# Side chain by side chain: a minibinder for ATP synthase subunit delta

The starting design is a 73-residue helical minibinder modelled against ATP synthase subunit delta from Holdemania, or possibly one domain of it.

Target sequence: MASQVAERYGQALFELAKESGELVRWGQQARGLAAVVEENPQLLDFFNAVKISAEEKKQMVNTLFAGQVDSMFVHFLDLLIDKKRTKHTVEILRQFISLENAERGVAEGVVYSARKLAKEDVARIEQAMAKRQGQNLELTNRVDPRLISGIKVVIGNEVIDGSMKSKIESLKSELLKESR

Starting design: MTLVEFFKEFMKLSKKEKRELFEYYKSKVEESGYEAEKADESSEEDNLNYKRYLILLMYLIIQKVFGGDDDEQ

Here is the predicted structure of the unmutated complex.
């Protein structure tokens, strides 16, 4: 359930990206920024720090991001600082990414595996799944040791397709069968 | 010295000096047991060390994701 803030700001970012012809580039930058914040929650400590003024926060955002991302992302962060809505940063970016994925005809998902998969193996799983769904997939690999030797693919809200899941499990088995 | 002025001086440092300064502030924050929710109870020195640590950490993380260690002067 996306918050009203995330829906409004994410939609606004999406429409500006389409209007500027920068949807792909902004999508890449939004993914990078969201991942940075998700993987490093201490970055929110900067935005929440009471001893750093809003003006200092905006100056640092400009200094750190200028030349790294489109200036619209700098303006976006400045707005969130002024509105005291920086806690919604990831949520907003993920809403934008969801809209971009829909525009591109891409579904995102996670492939869980007992051991980290090589990029080539992830790509093979992506291609196998995409063939059946008629849609491009972008999968992130996550390790789950409880899966002993198997893999499990989850795409967005999990869609149950018994024949598709069975074929993925077979492919997984082929990919994970190694000499012992 | 303002936080922005501090950061601008930091950016003039060599790669080795940048790492040393970040480790210095990281250690100062760890030694003090700093707690962000208790900022009003913390000394001015501890608050300053924490602010400096945060901006250096933010820089390092952002460079890892976006910069790819661009060495343009």

The binder's third helix lies along a largely hydrophobic surface that includes target Val36, Leu43, Phe46 and Leu64. Its first helix covers target Met60, and a loop reaches target Lys51. All structures, and all verdicts on binding, are computed rather than measured.

## Ala39→Ile + Ile62→Gln

Binder Ala39 rests against target Lys51, and binder Ile62 against target Phe65. Mutating both is predicted to be very damaging, and no reliable pose emerges. Burying a polar amide at position 62 is a plausible cause, but the two effects cannot be separated.

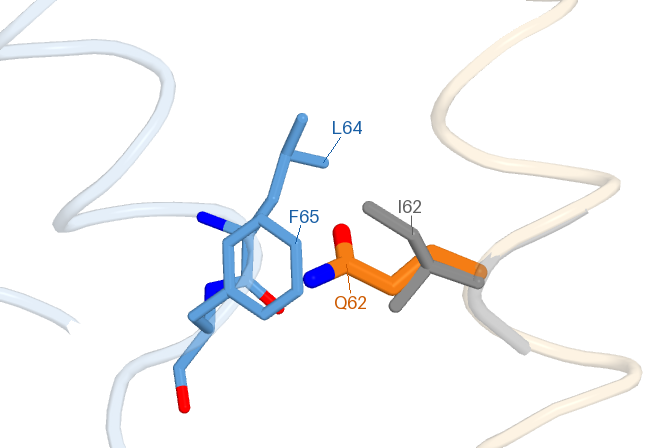
Ile62→Gln laid onto the earlier pose near target Leu64 and Phe65, with the old side chain gray, the new one orange and target residues blue. Dashes in these pictures mark polar contacts in a single prediction; the text follows the consensus of the predictions, so the two can differ.

## Asp40→Glu

Binder Asp40 forms a salt bridge with target Lys51. Lengthening it to glutamate is predicted to be tolerated, with no real gain, so the start remains the running best. The bridge survives, probably because a flexible lysine can meet either acid.

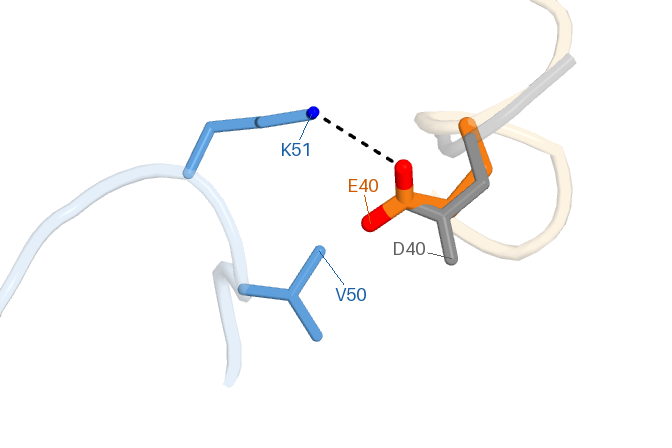
Asp40→Glu beside target Val50 and Lys51.

## Leu54→Phe

On the third helix, binder Leu54 lies against target Asp45 and Phe46. With phenylalanine here, the predicted effect is negative. The variant cannot be placed with confidence, though the rigid ring may be too bulky for the site.

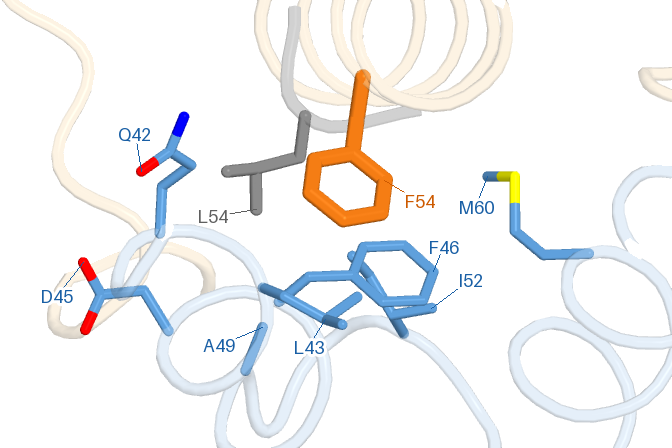
Leu54→Phe among target residues including Gln42, Asp45 and Phe46.

## Asn47→Gln

Binder Asn47 leans on target Lys51, and glutamine extends its amide by one carbon. The mutation is predicted to impair binding. With no dependable pose, the contacts offer no explanation.

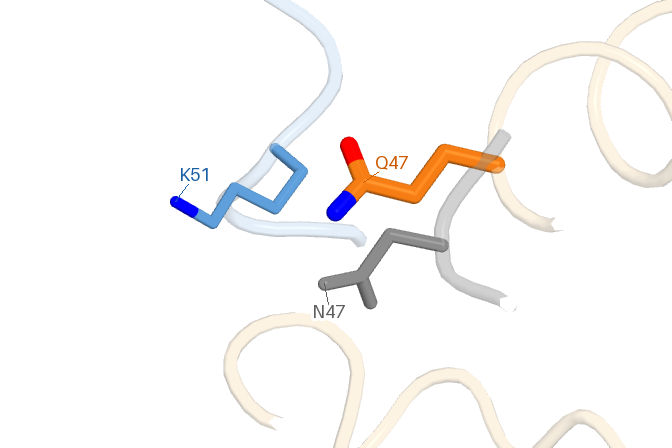
Asn47→Gln next to target Lys51.

## Ile62→Gly

This variant removes the side chain of binder Ile62, which meets target Phe65. The result is a large predicted loss and an uncertain pose. Glycine likely costs both hydrophobic contact and helix stability.

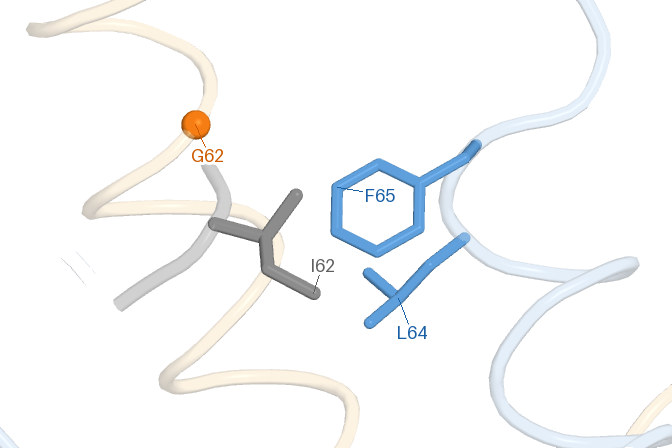
Ile62→Gly opposite target Leu64 and Phe65.

## Ile62→Val

Valine shortens the same binder isoleucine by one carbon where it faces target Phe65. The predicted effect is neutral, and the running best stands. Valine still reaches that ring, suggesting that a somewhat smaller hydrophobic group suffices.

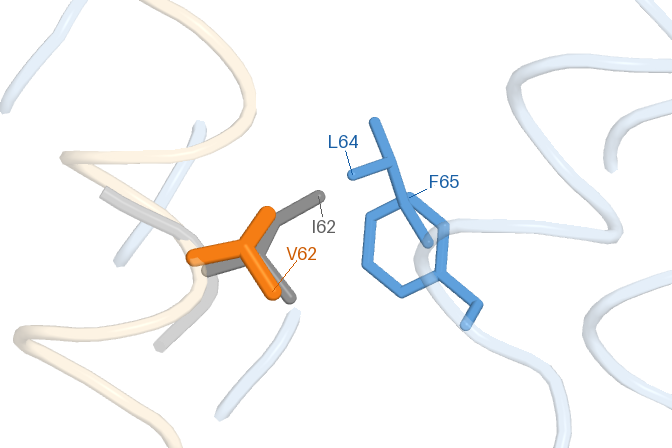
Ile62→Val opposite target Leu64 and Phe65.

## Phe7→Leu + Phe66→Glu

Binder Phe7 covers target Met60, Thr63 and Leu64, while binder Phe66 contacts target Leu33, Gln68 and Val69. Together the mutations are predicted to destabilize the complex, and no trustworthy pose results. A charge among hydrophobic neighbours at position 66 could be responsible, although neither mutation is tested alone.

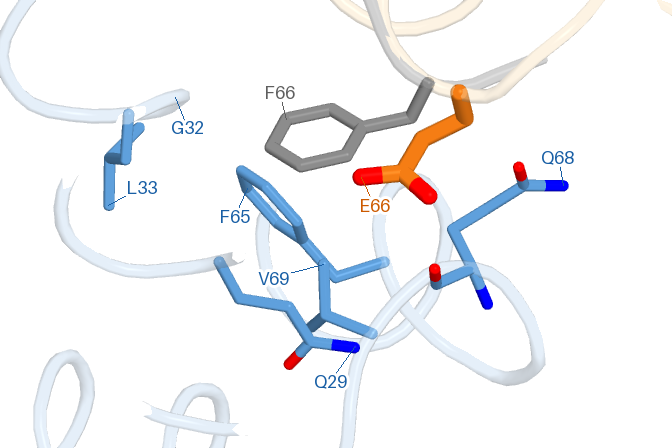
Phe66→Glu near target Leu33, Gln68 and Val69.

## Lys51→Phe

The binder's own Lys51 touches target Lys51 and Ile52, and hydrogen-bonds to that target lysine's backbone. Phenylalanine is predicted to improve binding greatly, making this variant the running best.

The ring settles against target Phe46, Ala49 and Ile52, a nonpolar patch that probably suits it better than a charged amine. Nearby contacts shift too. Binder Ala39, Asp40 and Asn47 release target Lys51, salt bridge included, while binder Ala36 and Tyr50 meet target Asp45, the tyrosine adding a hydrogen bond.

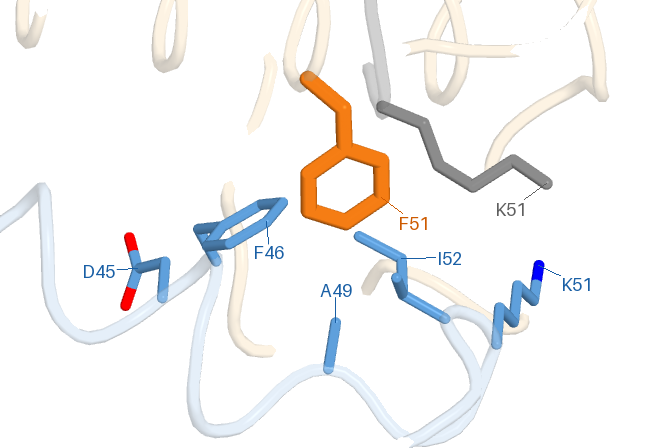
Lys51→Phe with target Asp45, Phe46, Ala49, Lys51 and Ile52.

## Ile61→Pro

In the running best, binder Ile61 sits against target Val36 and Asn40. Proline is predicted to be severely damaging. It keeps only the Val36 contact, and although new contacts appear elsewhere, binder Phe51 loses target Phe46. Proline cannot donate a backbone hydrogen bond, so it probably distorts the main binding helix.

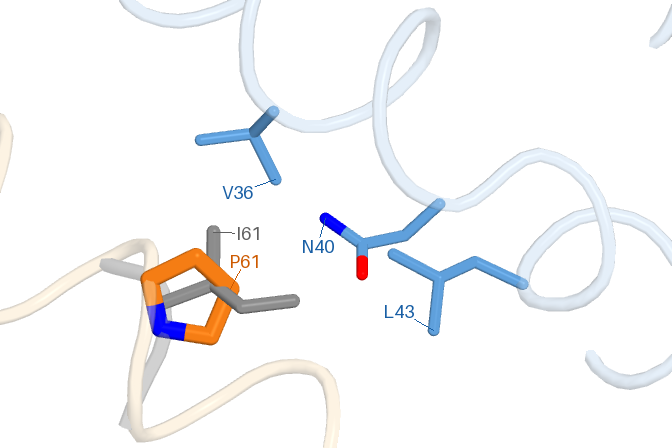
Ile61→Pro facing target Val36, Asn40 and Leu43.

## Leu3→Phe + Phe7→Ala

On the binder's first helix, Leu3 touches target Ile52, and Phe7 spans target Met60, Thr63 and Leu64. The pair of mutations is predicted to be advantageous, and both are carried forward.

Binder Phe3 reaches target Phe46, Ile52 and Glu56, with a backbone hydrogen bond to the last, while binder Ala7 retains only target Met60. Binder Lys8 and Tyr59 pick up target Thr63 and Leu64, respectively. Redistributing bulk may help the helix seat itself, but this variant cannot assign credit to either mutation.

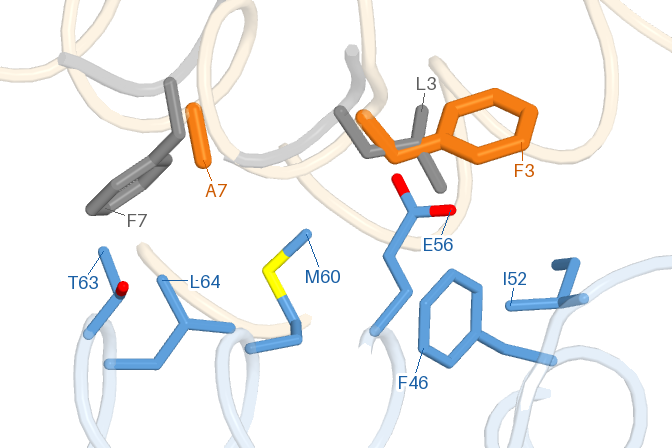
Leu3→Phe + Phe7→Ala along target Phe46, Ile52, Glu56, Met60, Thr63 and Leu64.

## Ile61→Ala

Binder Ile61, still against target Val36 and Asn40, now becomes alanine. This brings a predicted gain and a new running best. Alanine only grazes those two residues, while binder Leu57 gains contact with target Asn40. A small, helix-favoring residue may let the helix settle without the distortion expected from proline.

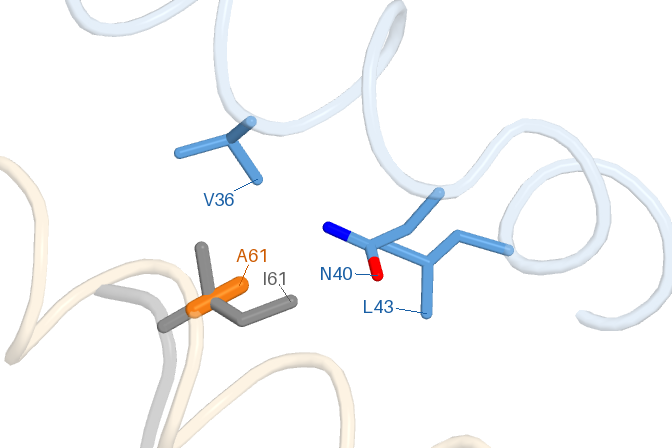
Ile61→Ala facing target Val36, Asn40 and Leu43.

## Leu57→Phe

Binder Leu57 nestles among target Asn40, Gln42 and Leu43. The predicted effect of phenylalanine is strongly negative. The ring keeps the two polar neighbours but loses target Leu43, suggesting that it cannot fit where leucine finds hydrophobic contact.

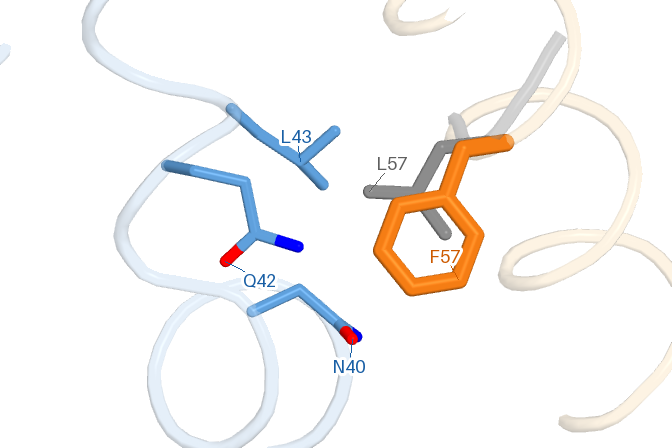
Leu57→Phe beside target Asn40, Gln42 and Leu43.

## Val65→Tyr

Binder Val65 lies over target Gly32 and Val36. Tyrosine leaves predicted binding about the same and is not kept. It adds contacts with target Ala35 and Glu39 and hydrogen-bonds to the glutamate, which also forms a salt bridge with binder Lys64. These polar interactions may only repay the cost of displacing water.

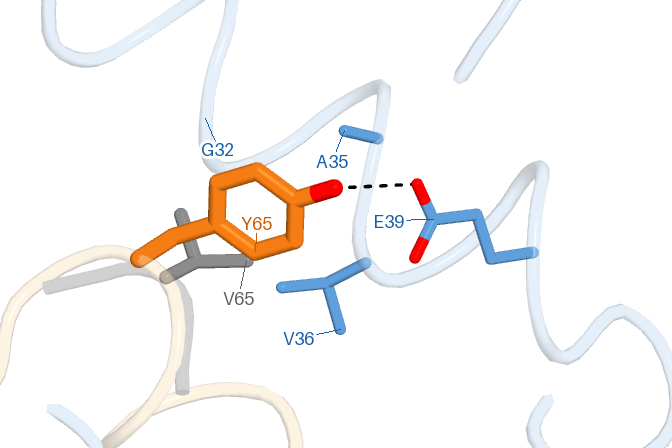
Val65→Tyr over target Gly32, Ala35, Val36 and Glu39.

## Ile62→Met

By now, binder Ile62 touches target Val36, Leu64, Phe65 and Gln68. Methionine is predicted to be tolerated, but the running best keeps isoleucine. The new side chain meets target Leu33, Val36 and Phe65. As with valine, hydrophobic character seems to matter more than exact shape.

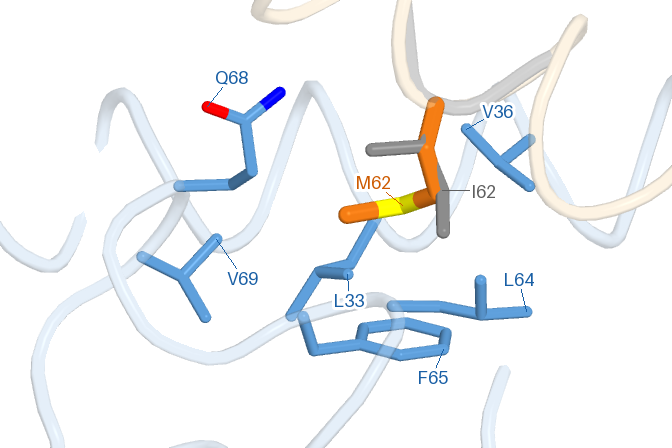
Ile62→Met among target residues including Leu33, Val36 and Phe65.

## Phe3→Leu + Lys38→Asn

In the running best, binder Phe3 touches just target Ile52, and binder Lys38, in a loop, has no lasting target contact. The two mutations make little predicted difference, and neither is retained. Binder Leu3 contacts target Ile52 and Glu56, while binder Phe51 loses target Phe46. The ring at position 3 thus looks dispensable, hinting that Phe7→Ala mattered in the earlier pair, though no variant isolates it.

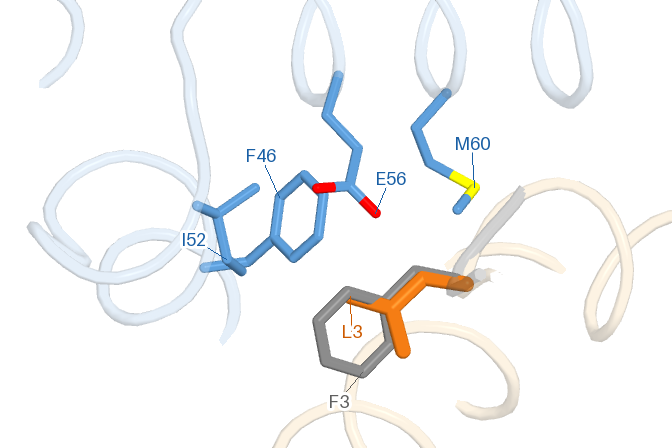
Phe3→Leu near target Phe46, Ile52, Glu56 and Met60.

## Leu3→Phe + Phe7→Ala + Lys51→Phe + Ile61→Ala

The best design overall carries these four mutations. It is predicted to bind far better than the start, with a confidently modelled interface.

Final design: MTFVEFAKEFMKLSKKEKRELFEYYKSKVEESGYEAEKADESSEEDNLNYFRYLILLMYLAIQKVFGGDDDEQ

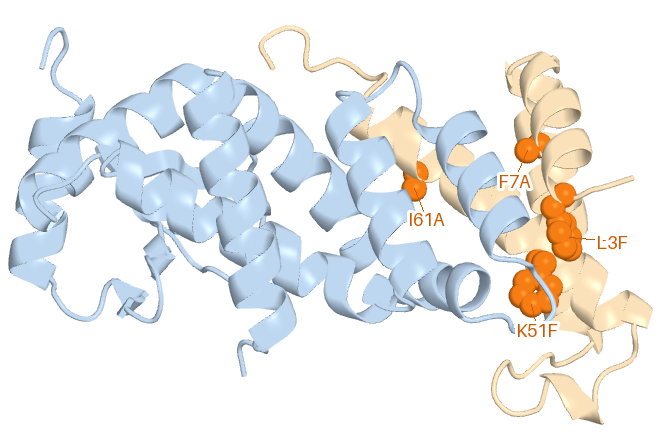
The final complex, with the target pale blue, the binder pale orange and side chains that differ from the start as orange spheres.

## What this target wants

The predictions favor an intact, largely hydrophobic third helix on the binder. Its clearest preference is phenylalanine over lysine at position 51, facing target Phe46, Ala49 and Ile52. Along the same helix, leucine suits positions 54 and 57, alanine suits 61, and isoleucine, valine or methionine serves at 62. Binder Ile55, Met58, Val65 and Phe66 extend the nonpolar face, and binder Tyr50 hydrogen-bonds to target Asp45. On the first helix, phenylalanine or leucine at position 3 works alongside alanine at 7.

The predictions argue against proline at binder position 61, glycine at 62, phenylalanine at 54 or 57, and glutamine at 47. Polar residues at 62 and 66 also look risky, though that evidence comes from paired mutations. Extra polar contacts around target Glu39 bring no clear predicted benefit.